Substitutions in a minibinder against a phage head-tail connector protein

The target is the phage gp6-like head-tail connector protein from Peptostreptococcaceae.

Target sequence: MASTFINKDEILRKIKLLLSIKSDDYDEKLKYLIDLITDEVSIYTNISNSKLPSQIENIIVDICTKYLKVNNFGIEDIAVSDTKSIKRGDTAIEFNTSNILTTMKSVGYIEQELKLLNHFKRVKMR

Starting binder sequence: SYEFERLAKEIRRKLDELKKNKVTDPKYLHSIHREYDALLRKFPDTKEVQRIRMELFQTIWNMLPQ

This is the structural model for those sequences.
Amino acid sequence: MASTFINKDEILRKIKLLLSIKSDDYDEKLKYLIDLITDEVSIYTNISNSKLPSQIENIIVDICTKYLKVNNFGIEDIAVSDTKSIKRGDTAIEFNTSNILTTMKSVGYIEQELKLLNHFKRVKMR
Amino acid sequence: SYEFERLAKEIRRKLDELKKNKVTDPKYLHSIHREYDALLRKFPDTKEVQRIRMELFQTIWNMLPQ
């Protein structure tokens, strides 16, 4: 089904697929992360959360998966299925996760995602 | 600033309360995060603000069902 706006259930499904997360045990934690990153994307683009275009859906998926690959926060499926020796957060910057977009931007992890988000930025009313 | 120190103290008090009461309701925990994050956004993004945001995130993450 085509959607006009992002679908957080689809974002969850895609994250679990890309990271080979087989269990539903982490769904509430993953939904929490999705909500936080969606909020940050909403602020970055100046588009309200509920009106984010569906084209942003995969950008949110990519940011979430990159964040989880840096620090899986105890999600064992990622460590097992994605263990091409990807180290859990090996710098102090990754553990300072408030403003997730800002932190990941400062280390260059999401330059492509920010570049794509720039195409959606709305002009702020001043 | 005095206002930030008061907010940080309140956030830590709330996080301790959540842990003591073993709160696990995802909707409630998420609403607490959003409320305090909105207040924290009023301050410059200093190392101190970043530390409190990390405490907020990590505490709530650890309380959510697994």

All structures and binding effects here are computed predictions, not measurements.

1. Problem: True or false: the P26Y/Q50E mutant is predicted to bind less tightly than its parent, the starting design. Solution: False; it is predicted to bind much more tightly. In binder helix 2, Pro26 touches target Glu28, while the larger Tyr26 also reaches target Lys31, plausibly burying more surface. Position 50, in helix 3, only grazes the target either way. Although binder His30 loses a hydrogen bond to target Asp35, this mutant becomes the parent.

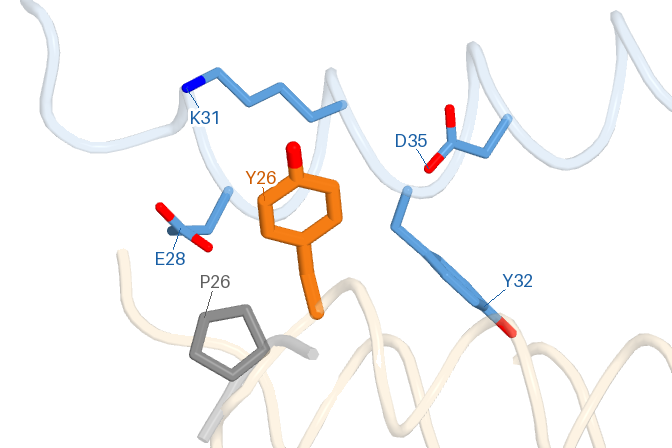
P26Y near target Glu28, Lys31, Tyr32 and Asp35, with the old side chain gray, the new one orange and target residues blue. Dashes in these pictures mark polar contacts in a single prediction; some don't hold up in repeat predictions, and the text doesn't count them.

2. Problem: If we make Q58P and I60G, do we lose predicted affinity? Solution: Yes, it falls sharply, and no reliable complex emerges. In the parent's helix 3, Gln58 brushes target Phe73 and Ile60 rests against target Tyr32. Glycine removes that nonpolar side chain, and both proline and glycine tend to destabilize helices.

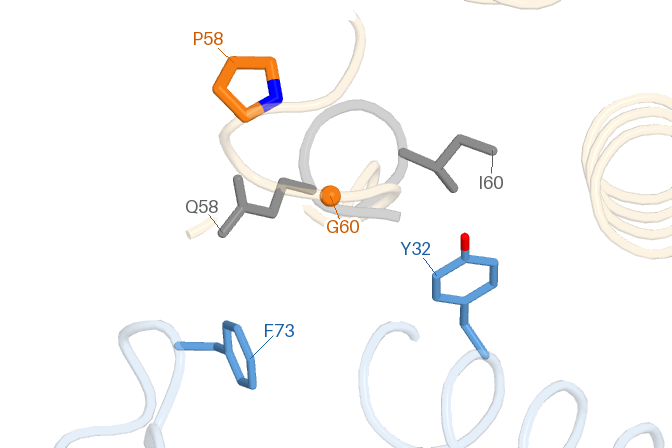
Q58P and I60G laid onto the parent's pose, near target Tyr32 and Phe73.

3. Problem: Predict the effect of R34I and E50D on complex formation. Solution: It is predicted to be strongly disfavored. Arg34, in binder helix 2, forms a salt bridge with target Asp39, which uncharged isoleucine merely skims. The shorter Asp50 gives up glutamate's faint contacts with target Ser98, Asn99 and Thr102. The lost charge pair is the likelier cause, though it is not isolated.

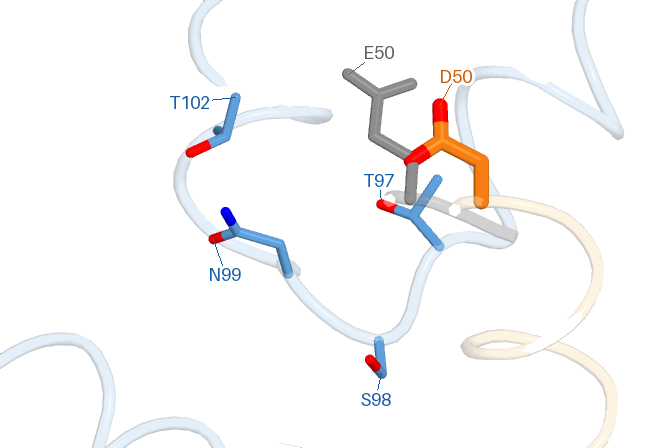
E50D near target Thr97, Ser98, Asn99 and Thr102.

4. Problem: Do Y26M and R41M reduce the binder's modelled affinity? Solution: Yes, it seems to decrease greatly. Binder Tyr26 lies against target Glu28 and Lys31, while Arg41, farther along helix 2, pairs with target Glu40 and touches target Ile43. Neither methionine holds a steady contact, so these flexible, neutral chains seem poor replacements for a ring and a charge.

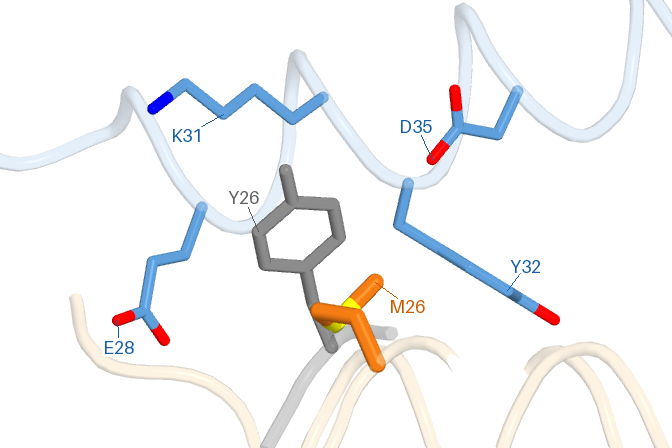
Y26M near target Glu28, Lys31, Tyr32 and Asp35.

5. Problem: Tell me whether the D37E/L64A mutant gains or loses predicted affinity. Solution: It loses a great deal, and its placement becomes uncertain. Asp37, in binder helix 2, sits near the like-charged target Glu40, and glutamate keeps that charge on a longer arm. Leu64, in the binder's tail, covers target Lys29 and Tyr32, which alanine is probably too small to do.

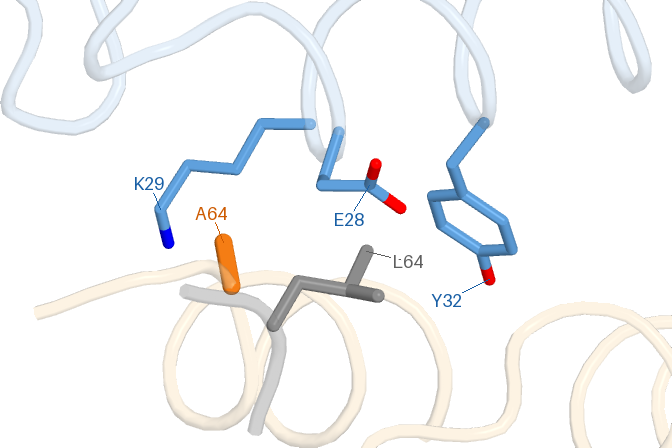
L64A laid onto the parent's pose, near target Glu28, Lys29 and Tyr32.

6. Problem: True or false: the E5K/E50Q mutant is predicted to bind less tightly than the parent. Solution: False; it is predicted to bind more tightly. Position 5, in binder helix 1, has no lasting target contact before or after. The restored Gln50 settles against target Thr97, and binder Asp37 no longer crowds target Glu40. Both substitutions make the binder less negative, which may suit the acidic surface facing it. This mutant becomes the parent.

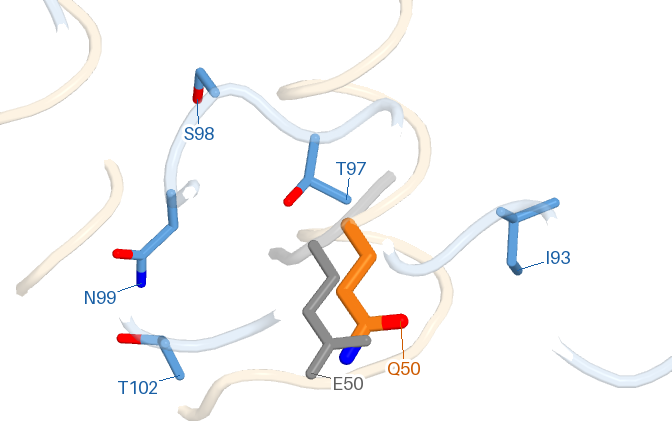
E50Q near target Ile93, Thr97, Ser98, Asn99 and Thr102.

7. Problem: If we make Y26L and N62M, do we lose predicted affinity? Solution: Yes, it drops steeply, with no trustworthy pose. Binder Tyr26 now spans target Glu28, Lys31 and Tyr32, and leucine may fit that patch poorly. Asn62, at the end of helix 3, only brushes target Lys29, so the contacts say little about methionine there.

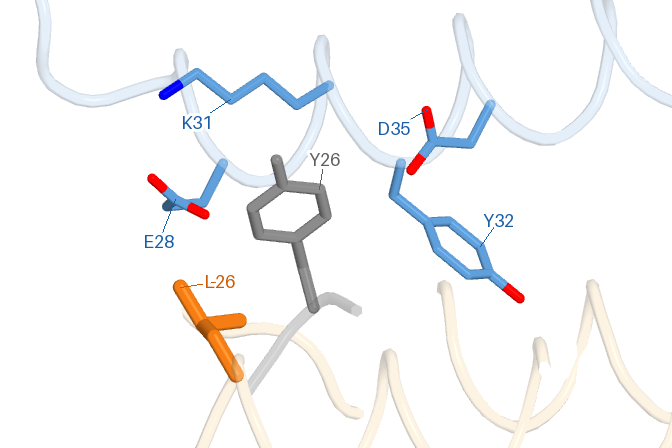
Y26L near target Glu28, Lys31, Tyr32 and Asp35.

8. Problem: Predict the effect of W61D and N62E on complex formation. Solution: It is predicted to be heavily disfavored, and the binder cannot be placed with confidence. Trp61, in binder helix 3, nestles among target Lys29, Tyr32, Phe73 and Ile75, hydrogen bonding to the Phe73 backbone. Aspartate probably cannot fill this largely nonpolar site, and burying its charge would be costly. Binder Glu62 adds another acid next door.

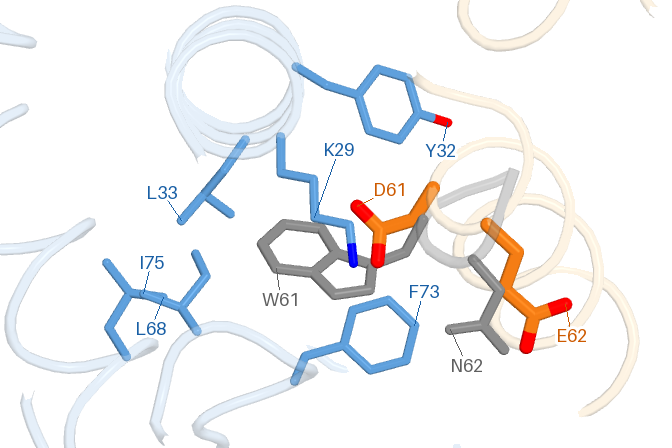
W61D and N62E near target Lys29, Tyr32, Leu33, Leu68, Phe73 and Ile75.

9. Problem: Do I60V and Q66H reduce the binder's modelled affinity? Solution: Yes, it seems to decrease greatly, and no dependable arrangement is found. Valine shortens the binder side chain that meets target Tyr32 and is a weaker helix former. Histidine replaces the binder's terminal Gln66, which lies against target Tyr26 and Lys29. Either modest change could spoil a close fit.

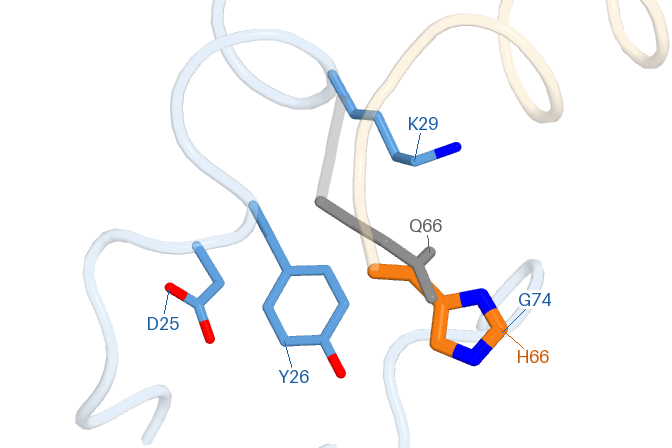
Q66H laid onto the parent's pose, near target Asp25, Tyr26, Lys29 and Gly74.

10. Problem: Tell me whether the P65N/Q66V mutant gains or loses predicted affinity. Solution: It loses affinity in the model. In the binder's tail, Pro65 touches target Glu28, whereas Asn65 meets target Lys29 instead, and Val66 keeps none of glutamine's contacts. Binder Leu64 also loses its backbone hydrogen bond with target Lys29, suggesting that rigid proline helps position the tail.

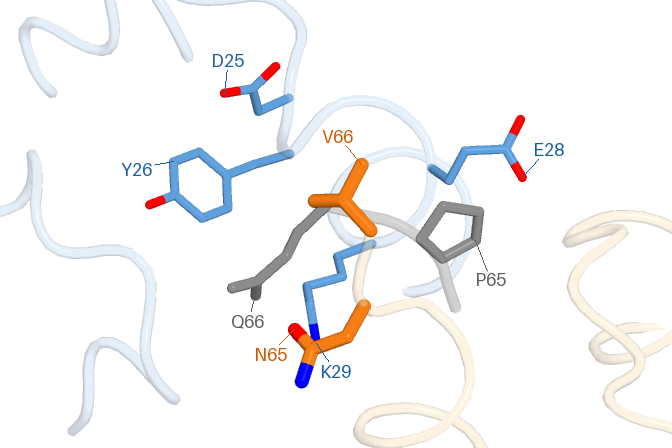
P65N and Q66V near target Asp25, Tyr26, Glu28 and Lys29.

11. Problem: True or false: the K27N/N62H mutant is predicted to bind less tightly than the parent. Solution: True, it is predicted to bind far less tightly. Binder position 27, in helix 2, has no steady contact either way, and His62 loses only a light touch on target Lys29. These contacts hardly explain the result, but the effect may be indirect: binder His30 loses its hydrogen bond to target Asp39, and binder Trp61 its backbone bond with target Lys29.

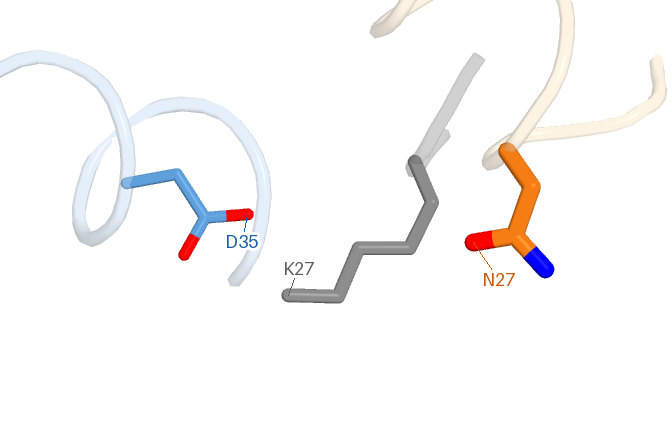
K27N near target Asp35.

12. Problem: If we make Y36F and A38R, do we lose predicted affinity? Solution: No, we gain it. Neither position, both in binder helix 2, steadily contacts the target before or after, so contacts do not explain the gain. Phenylalanine might improve the binder's own packing, or arginine's charge might complement the acidic target from a distance. This mutant becomes the parent.

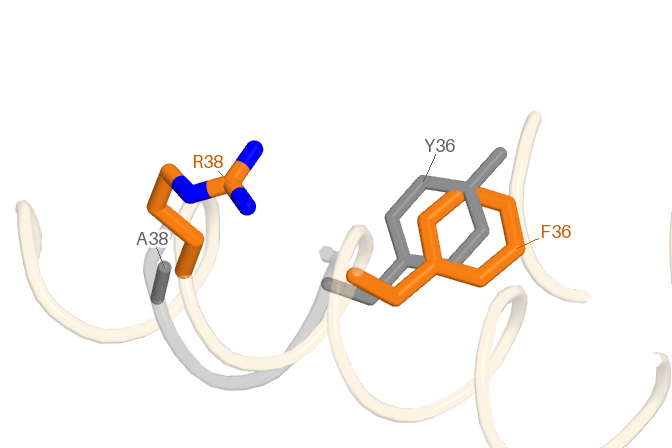
Y36F and A38R, with no target residue close enough to be drawn.

13. Problem: Predict the effect of Y26P and H30L on complex formation. Solution: It is predicted to be essentially unaffected. Binder Pro26 retains only target Glu28 of tyrosine's three partners. One turn along, Leu30 gives up histidine's hydrogen bond to target Asp39 but lies against target Tyr32 and Asp35, and binder Arg41 gains a salt bridge with target Glu40. Gains may offset losses, so tyrosine is not indispensable in this setting. The parent is kept.

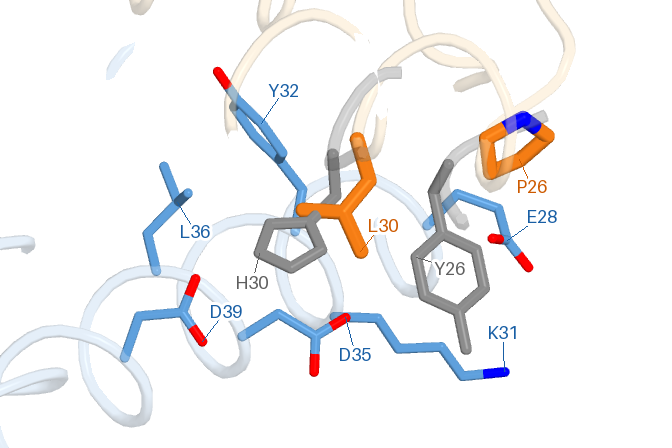
H30L and Y26P near target Glu28, Lys31, Tyr32, Asp35, Leu36 and Asp39.

14. Problem: Do D37N and Q66F reduce the binder's modelled affinity? Solution: Yes, it seems to decrease. Binder Asn37, like the aspartate, makes only glancing contact. At the binder's end, Phe66 keeps target Tyr26 but trades target Lys29 for Asp25, while binder Leu64 parts from target Glu28. The bulky ring may unsettle the tail.

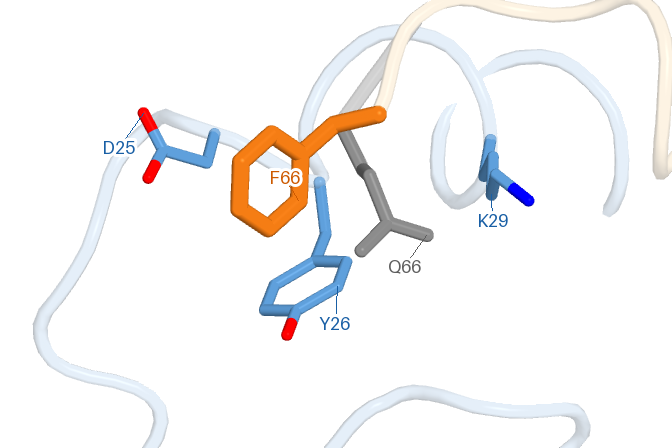
Q66F near target Asp25, Tyr26 and Lys29.

15. Problem: Tell me whether the Y26E/D37Q mutant gains or loses predicted affinity. Solution: It loses heavily, leaving no credible pose. Glutamate replaces the ring of binder Tyr26 with a negative charge near target Glu28 and Asp35, where repulsion is plausible. Binder Asp37 only grazes target Ser98 in the parent, so its replacement is harder to interpret.

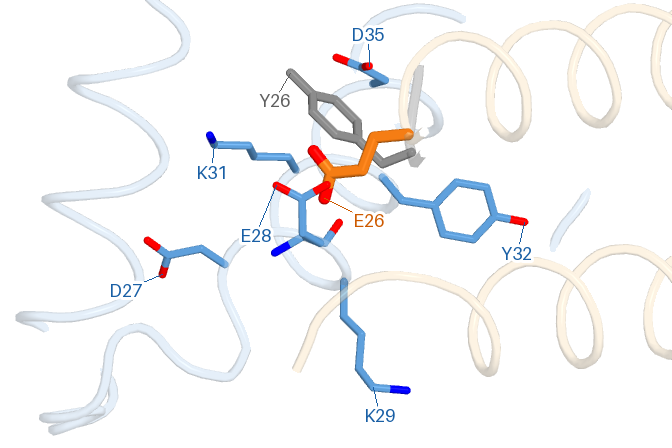
Y26E laid onto the parent's pose, near target Asp27, Glu28, Lys29, Lys31, Tyr32 and Asp35.

16. Problem: True or false: the Q50H/R53Y mutant is predicted to bind less tightly than the parent. Solution: True, and by a wide predicted margin. In binder helix 3, His50 improves on glutamine's faint contacts, hydrogen bonding to the backbone of target Phe95 and touching target Asn96, Thr97 and Ser98. Tyr53 stays against target Ser98 but lacks arginine's hydrogen bond to it and its positive charge. Those losses may outweigh the added contacts.

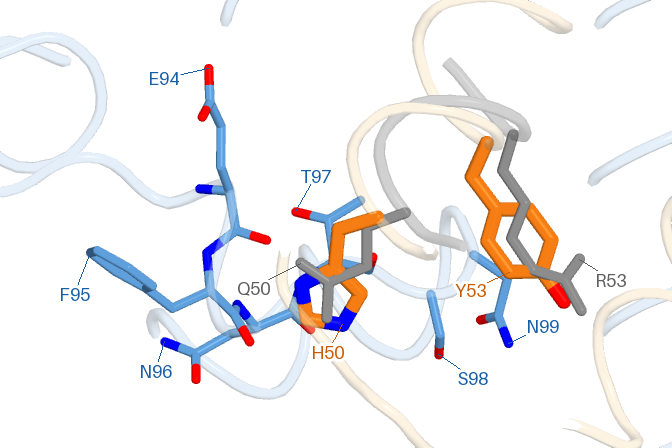
Q50H and R53Y near the target loop from Glu94 to Asn99.

17. Problem: If we make Y26F and R34T, do we lose predicted affinity? Solution: Yes, it falls a long way. Binder Phe26 retains target Glu28 and Lys31 but not Tyr32, while binder Thr34 loses the salt bridge to target Asp39. Both mutants lacking Arg34 fare badly, which points to that charge pair, although each carries a second substitution.

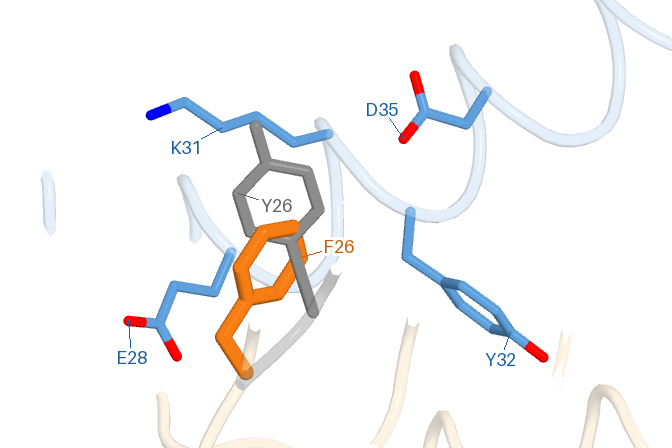
Y26F near target Glu28, Lys31, Tyr32 and Asp35.

18. Problem: Predict the effect of N62P and L64E on complex formation. Solution: It is predicted to be strongly disfavored, with no well-defined complex. Binder Leu64 contacts target Glu28, Lys29 and Tyr32, so glutamate would put a charge beside an acid and an aromatic ring. Proline at binder position 62 may also distort the end of helix 3.

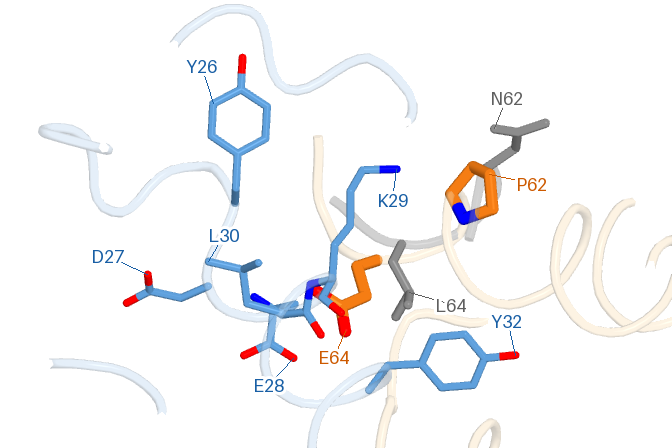
L64E and N62P laid onto the parent's pose, near target Tyr26, Glu28, Lys29 and Tyr32.

The best design overall is mutant 12, predicted to bind much more tightly than the start and with a confidently modelled interface. It carries E5K, P26Y, Y36F and A38R, with position 50 back at glutamine.

Final binder sequence: SYEFKRLAKEIRRKLDELKKNKVTDYKYLHSIHREFDRLLRKFPDTKEVQRIRMELFQTIWNMLPQ

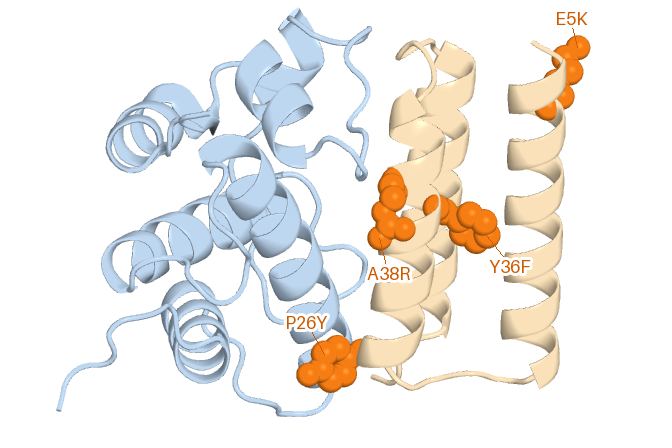
The final complex, with the target pale blue, the binder pale orange and side chains that differ from the start as orange spheres.

For this target, the predictions favor large nonpolar side chains around its Tyr32: binder Phe57, Ile60, Trp61 and Leu64, with Phe57 and Trp61 also reaching target Phe73. They favor hydrogen-bonding or positive partners nearby: binder His33 for target Tyr32, Arg34 for target Asp39 and Arg53 for target Ser98. Binder Tyr26 with His30 suits the target helix from Glu28 to Asp39, though proline with leucine does about as well. In the tail, binder Pro65 and Gln66 are preferred against target Tyr26, Glu28 and Lys29.

The predictions disfavor acids at binder positions 26, 61 and 64, smaller side chains at 60 and 64, removal of Arg34 or Arg53, and proline or glycine in helix 3. Because every mutant carries two substitutions, these preferences remain inferences, and Phe57 and His33 are supported by their modelled contacts alone.